The target is a CENP-V/GFA domain-containing protein from Mycosphaerellales.

Target sequence: MAPSEKLKEDNPIYFGGSCACGRITYESRCMPTSSSACHCVTCRKLSGAAFQCFPDVSSKEVTFYDNKEHLRHEGLPKDDIGGLEFLRLSSAGERAFCVDCHTPLAMRYKHQPDVTGITLGSVDEQTILDERVKEALRPKARIFMEQNAWWFEPKDDGLRTHQRFGGSFEQDMKAWELRARRTAKM

Starting minibinder: GREEKEKKLIKQLKEIVKDTIKEYKKLLKKNSGDSEKSEEIFKRFLRILQWRLEMAIKAYLNQ

Predicted starting complex, target first:
């Protein structure tokens, strides 16, 4: 598990992004390690589109800023801070957004606290100087195709597709939920 | 009031410039002697500085 960018920790910013009104920004010090397009109903409703894209970064390597409260937080906070607030529309996921303009910015699954999904639509291209970062940000798979919108047909673009989550993700999430209910202390 | 918000913004913009310059100097020092990479680092500095300032100003104007 050694990302190719480990030796480049002297690069302070690989990419950054913002909400529509400029209040919340973020800066990633690492390359995305995966990227997916999610077609689930919640993602469709929150984006107003057929899917939301989430490049994943290490939670330790992203910093969030609130330009109105002049706040800075290393990693996605555990709960609301300033104008960065959370929606918890399922037992597993937490979604962060700007309280002022409602731009979705990030999400995290509770069983994977070290991974933060950044909303690709909030990434600001002018912050990207390395073409490899653009490629790493591009979605590599489509997930939750069983909930795909009736009005949208993805083109055959070579992406892997999954009806729900891929791999062992769903099993890992259920195992975590069981442990959390029984002992809670980790 | 308004005057307090304006003073806070000016302070924020000053800090953005100061922090971004500090980062650029660190990167340039680490890559001194590589002319092509130094030029790339300066271009990065300008783009990031512009973006950070734009977002702070945008947040102020949208309140």

The structures and binding effects described here all came from computational prediction, not from measurement.

The first variant made the change Arg52Val in the binder's second helix, where the arginine formed a salt bridge with the target's Glu27. Predicted affinity was far lower, and the starting design remained the current lead. The variant could not be placed on the target with confidence, so its contacts were unknown. Valine is short and uncharged, which suggested that losing the pairing with Glu27 was costly.

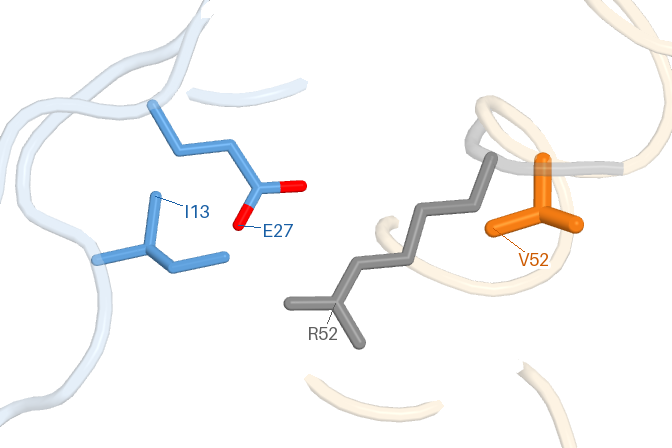
Arg52Val near target Ile13 and Glu27, with the variant overlaid on the earlier design's pose, the old side chain in gray, the new one in orange and target residues in blue. Each close-up shows one of several predicted models, with close polar atoms joined by dashes; a bond that most other predictions lack is treated as absent in the text.

Phe45Tyr added a hydroxyl to a second-helix ring that had no consistent contact with the target. The change was predicted to be helpful, and this variant became the current lead. Tyr45 packed against the target's Ile13 and hydrogen-bonded to its backbone, while the binder's Arg44 gained a bond to the same residue. The hydroxyl probably let the ring anchor itself to exposed backbone in this target loop, which phenylalanine's side chain cannot do.

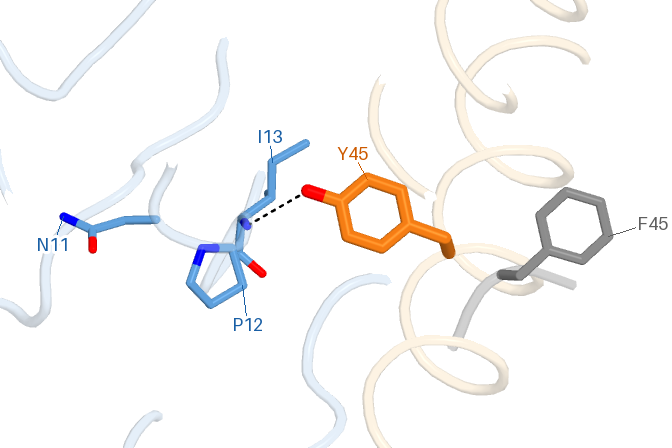
Phe45Tyr beside target Asn11, Pro12 and Ile13.

Next door, Arg44Gln replaced the arginine that lay against the target's Pro12 and bonded to the backbone of Ile13. Predicted affinity was essentially unchanged, and arginine stayed. Gln44 hydrogen-bonded to the backbone of target Ile13, Thr127 and Leu129, and rested on Leu129. A neutral polar group apparently served as well as a positive charge here, though the extra bonds brought no evident gain.

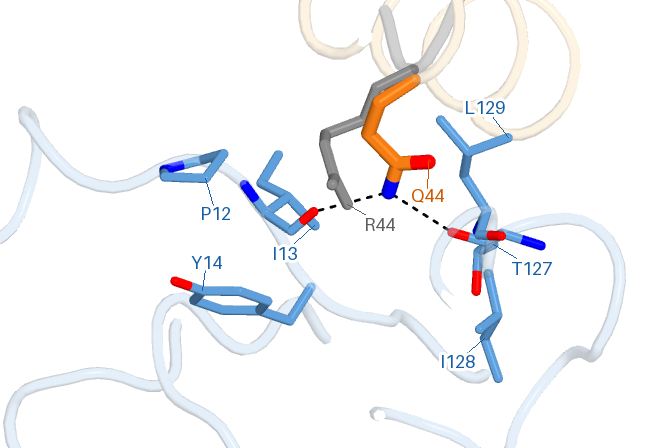
Arg44Gln with target Pro12, Ile13, Thr127 and Leu129.

In the first helix, Glu23Asp shortened a side chain that made a salt bridge with the target's Arg29. This was predicted to be harmful and was not kept. Asp23 still made the bridge, but the binder's Tyr45 no longer packed on target Ile13, and its Arg44 shifted from Pro12 to Leu129. The shorter link may have pulled the binder slightly out of position, although the contacts did not establish a cause.

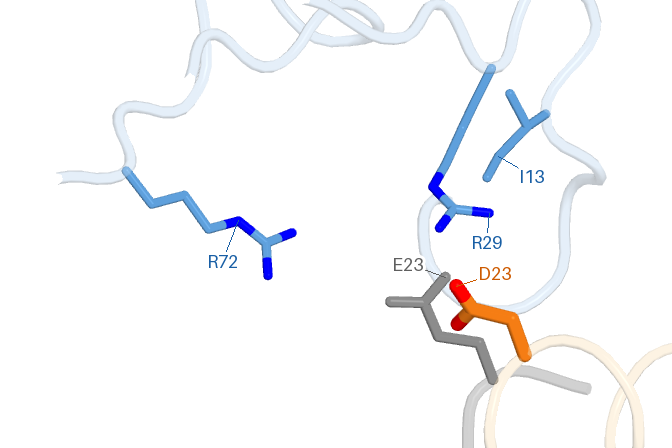
Glu23Asp with target Ile13, Arg29 and Arg72.

Leu61Lys put a charge near the end of the second helix, in place of a leucine with no regular target contact. The prediction marked it as harmless, and the current lead stood. Lys61 did not engage the target either. The bridge from binder Glu23 to target Arg29 disappeared in this model, hinting that it was not essential.

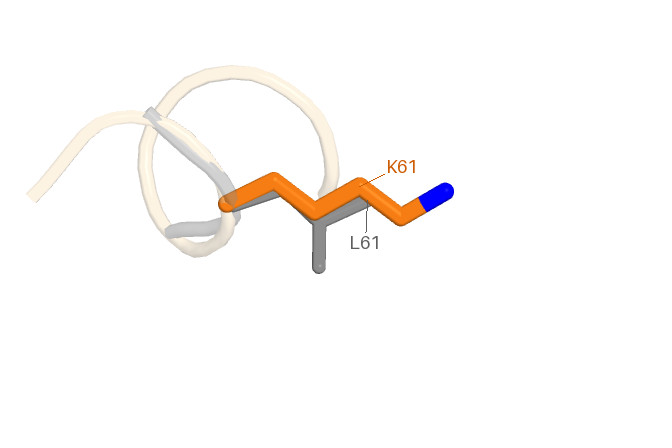
Leu61Lys, with no target residue near enough to be drawn.

Lys43Glu reversed the charge of a second-helix residue that only grazed the target's Leu129. Predicted affinity stayed about level, so lysine was retained. Glu43 packed against Leu129, as did the binder's Glu40 and Arg44. Charge seemed to matter little beside this nonpolar side chain, and more contact with it was not in itself an advantage.

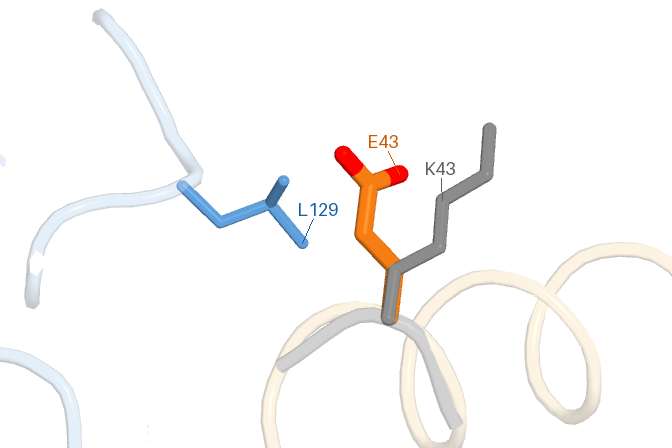
Lys43Glu next to target Leu129.

Glu54Asp trimmed another second-helix residue, one that just brushed the target's Gln126. The change was predicted to be harmless but offered no reason to replace the current lead. Asp54 had no lasting contact with the target, so the original touch had probably contributed little.

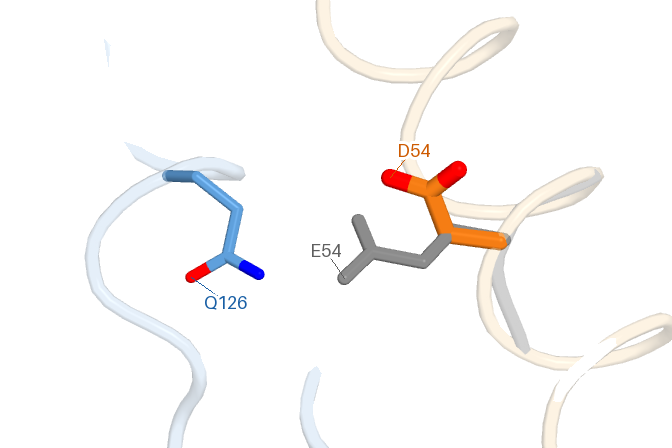
Glu54Asp near target Gln126.

Back in the first helix, Gln12Tyr replaced a glutamine that lay against the target's His70 and hydrogen-bonded to Asn67, including its backbone. Predicted affinity was higher, and the variant took over as the current lead. Tyr12 gave up the backbone bond but still hydrogen-bonded to Asn67, and it packed on both Asn67 and His70. The broad ring likely covered this patch better, while its hydroxyl preserved a polar link.

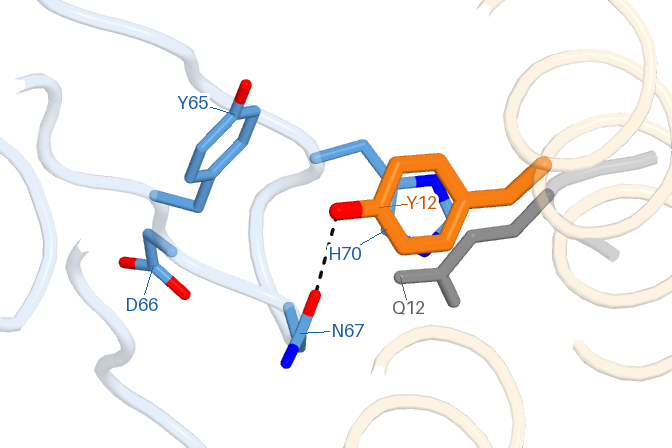
Gln12Tyr with target Tyr65, Asp66, Asn67 and His70.

Leu27Gln made a first-helix residue polar where it had rested on the target's Asp10 and Pro12. The predicted effect was neutral, and leucine stayed. Gln27 kept the contact with Pro12. Elsewhere, binder Lys30 bonded to the backbone of target Asp10, and binder Glu23 came close to the like-charged target Glu27. Packing on the proline did not appear to require a fully hydrophobic side chain.

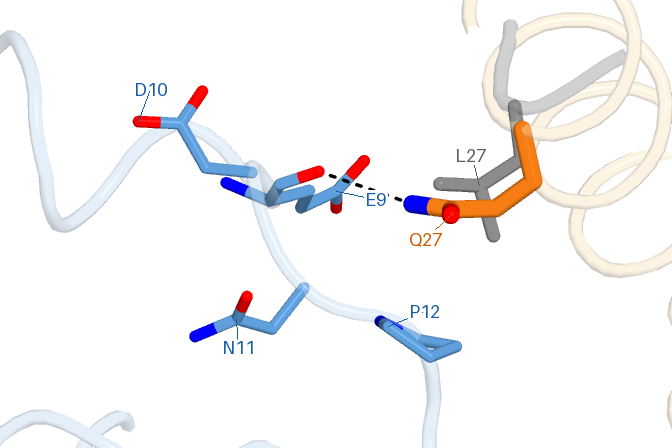
Leu27Gln alongside target Asp10 and Pro12.

Met55Asn exchanged a second-helix methionine, packed on the target's Ser18 and Thr25, for a shorter polar residue. It was predicted to be harmless, and the current lead did not change. Asn55 sat against target Gly22 and Thr25. The binder's Tyr45 lost its backbone bond to Ile13, while its Arg44 gained one to Thr127 and its Ala56 reached Asn67. These gains and losses may have offset each other.

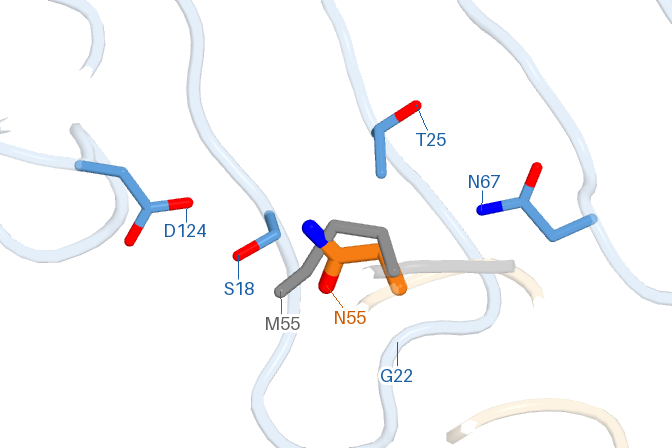
Met55Asn with target Ser18, Gly22 and Thr25.

The next variant combined Arg44His and Gln50Glu in the second helix. Arg44 had packed on the target's Pro12 and bonded to the backbone of Ile13, whereas Gln50 had no consistent partner on the target. Together the changes were predicted to be helpful, and both passed into the current lead. His44 kept the bond to Ile13 and lay against target Leu129; Glu50 stayed out of contact. The compact ring may have fitted well between the two loops, or the shift toward negative charge may have helped. Neither change was tried alone, so the credit could not be divided.

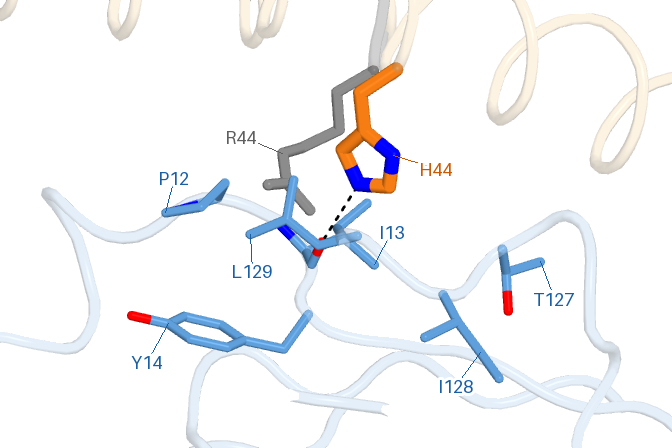
Arg44His with target Pro12, Ile13 and Leu129.

Ile48Tyr and Gln63Asp were also made together. Ile48, in the second helix, packed on the target's Ile13 and Thr127, and the binder's terminal Gln63 made only glancing contact with Lys68. Predicted affinity was lower, and both changes were dropped. Tyr48 kept the old packing and added a hydrogen bond to target Glu27, and Asp63 formed a salt bridge with Lys68. However, binder His44 lost its bond to Ile13, and binder Leu27 and Lys30 lost their packing on Pro12 and salt bridge to Asp10, respectively. The bulky tyrosine may have displaced its neighbours, though either change could have been responsible.

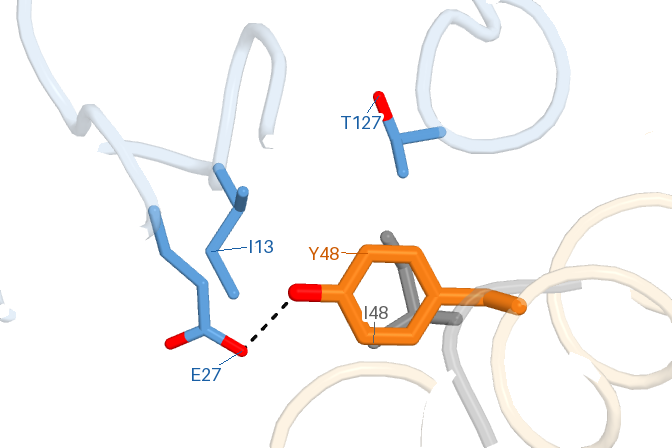
Ile48Tyr with target Ile13, Glu27 and Thr127.

His44Val replaced the histidine that bonded to the backbone of target Ile13 and lay against Leu129. The change was predicted to be harmful, so histidine remained. Val44 still packed on Leu129 but made no hydrogen bond. Arginine, glutamine and histidine had all bonded to Ile13 from this position, which suggested that it called for a hydrogen-bonding side chain. Valine's poor fit to helices may have added to the cost.

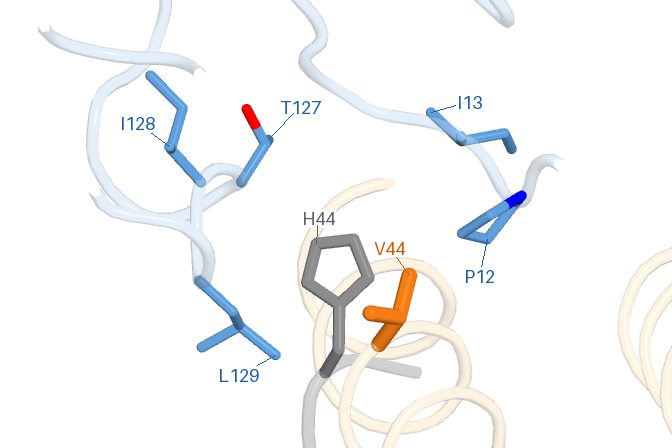
His44Val with target Ile13, Thr127 and Leu129.

Another variant paired Lys5Arg with Leu27Gln, both in the first helix. Lys5 had no regular target contact, and Leu27 now packed only on the target's Pro12. Predicted affinity hardly moved, and neither change was adopted. Arg5 found no partner, while Gln27 stayed on Pro12 and bonded to the backbone of Asp10. Binder Lys26 gained a salt bridge to target Glu9, but Lys30 traded its bridge to Asp10 for a backbone bond and Tyr45 lost its packing on Ile13. The exchanges seemed to balance out.

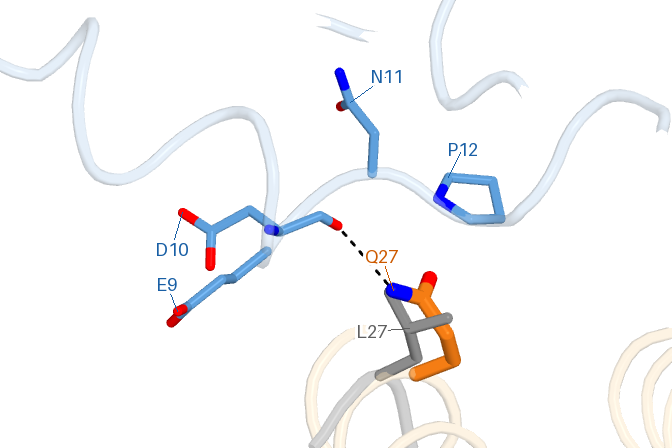
Leu27Gln with target Glu9, Asp10 and Pro12.

Lys5Arg was then made alone, again replacing a binder lysine that did not engage the target. It was predicted to be harmless, leaving the current lead in place. Arg5 likewise formed no stable contact, and swapping one positive residue for another outside the interface presumably altered little.

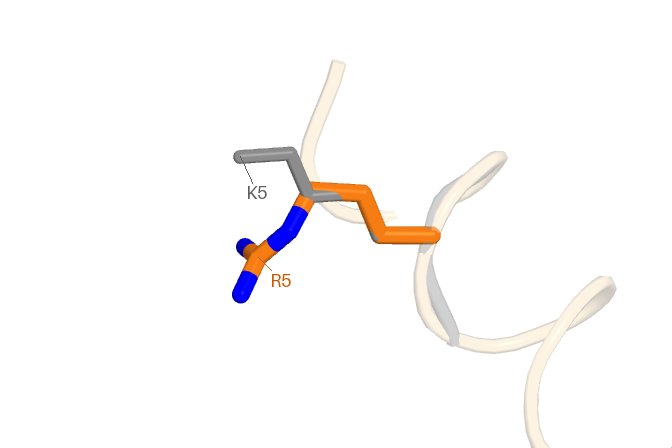
Lys5Arg, with no target residue within drawing range.

Tyr45His put a smaller ring in place of the tyrosine that packed on target Ile13 and bonded to its backbone. Predicted affinity was lower, and tyrosine was kept. His45 had no dependable target contact, and a new bond from binder Arg47 to the backbone of Ile128 did not appear to compensate. Histidine was probably too short, while phenylalanine had lacked the polar tip; tyrosine alone offered both reach and a hydrogen-bonding group.

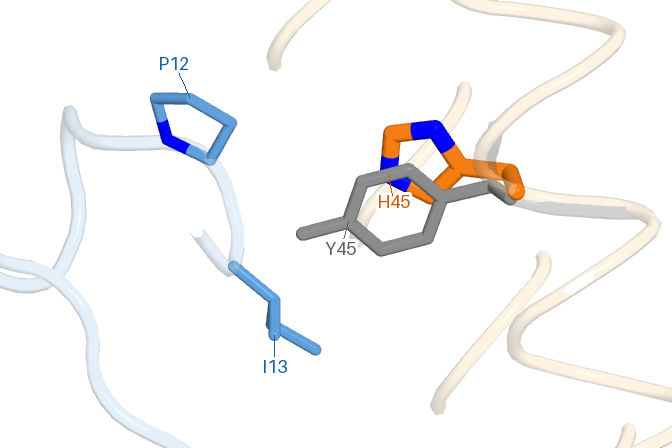
Tyr45His beside target Pro12 and Ile13.

Leu27Gln was tried by itself on the current lead, where the leucine rested on the target's Pro12. Predicted affinity was about the same, and the change was not carried forward. Gln27 touched Pro12 and bonded to the backbone of Asp10, while binder Lys30 again lost its salt bridge and Tyr45 its packing on Ile13. As before, leucine and glutamine seemed interchangeable here.

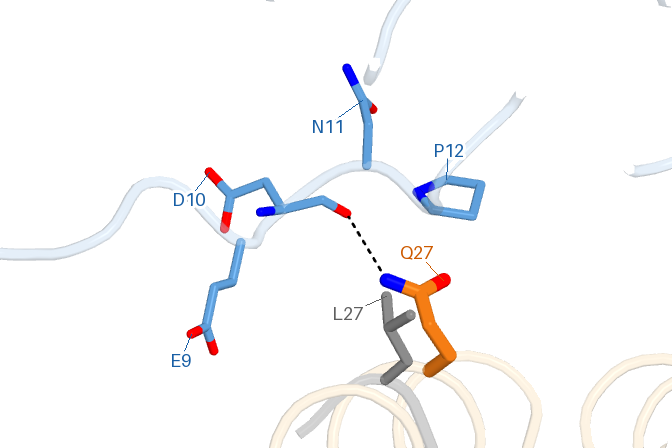
Leu27Gln with target Asp10, Asn11 and Pro12.

Leu9Asn replaced a first-helix leucine that had no consistent contact with the target. The change was predicted to be harmless, and the current lead was retained. Asn9 only skimmed target His70. The salt bridge from binder Lys30 to target Asp10 vanished, a further sign that it probably mattered little.

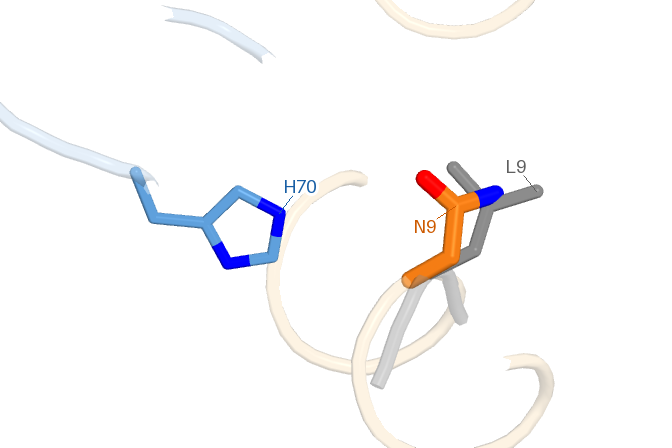
Leu9Asn near target His70.

The best design overall carried Gln12Tyr, Arg44His, Phe45Tyr and Gln50Glu. Its predicted affinity was far higher than that of the starting design, and its interface was modelled with confidence.

Final sequence: GREEKEKKLIKYLKEIVKDTIKEYKKLLKKNSGDSEKSEEIFKHYLRILEWRLEMAIKAYLNQ

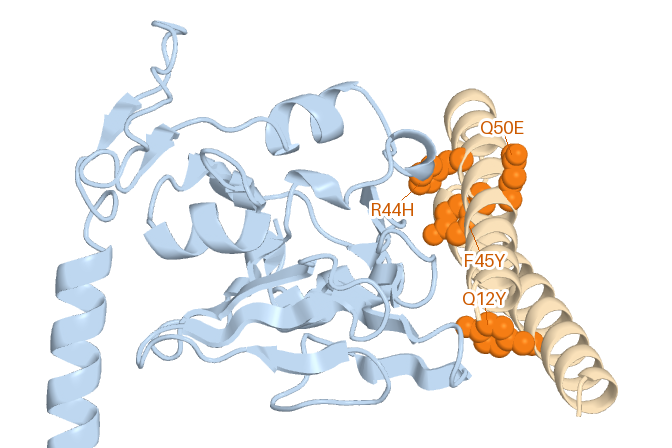
The whole final complex, with the target in pale blue, the binder in pale orange and the side chains that differ from the start as orange spheres.

The predictions favored a binder that kept Arg52 paired with the target's Glu27 and offered hydrogen bonds to the backbone of its Ile13. Tyrosine served best at binder position 45, and position 44 suited a polar side chain such as histidine, arginine or glutamine. At position 12, tyrosine was preferred to glutamine against target Asn67 and His70.

In the final model, binder Trp51 spread its large ring across the target's strands and hydrogen-bonded to Asp124, Ile48 packed on Ile13 and Thr127, and Lys58 and Asn62 bonded to the backbone of Ala20 and Cys21. None of these binder residues was changed alone, so their importance rested on modelled contacts. Binder positions 5, 9, 27, 43, 54, 55 and 61 tolerated the substitutions tried.

The predictions argued against valine at binder position 52 or 44, histidine at 45, aspartate at 23, and Tyr48 combined with Asp63. Extra contacts were no guarantee of higher predicted affinity; the favored pattern kept the charge pair at target Glu27 and placed polar rings against Ile13 and Asn67.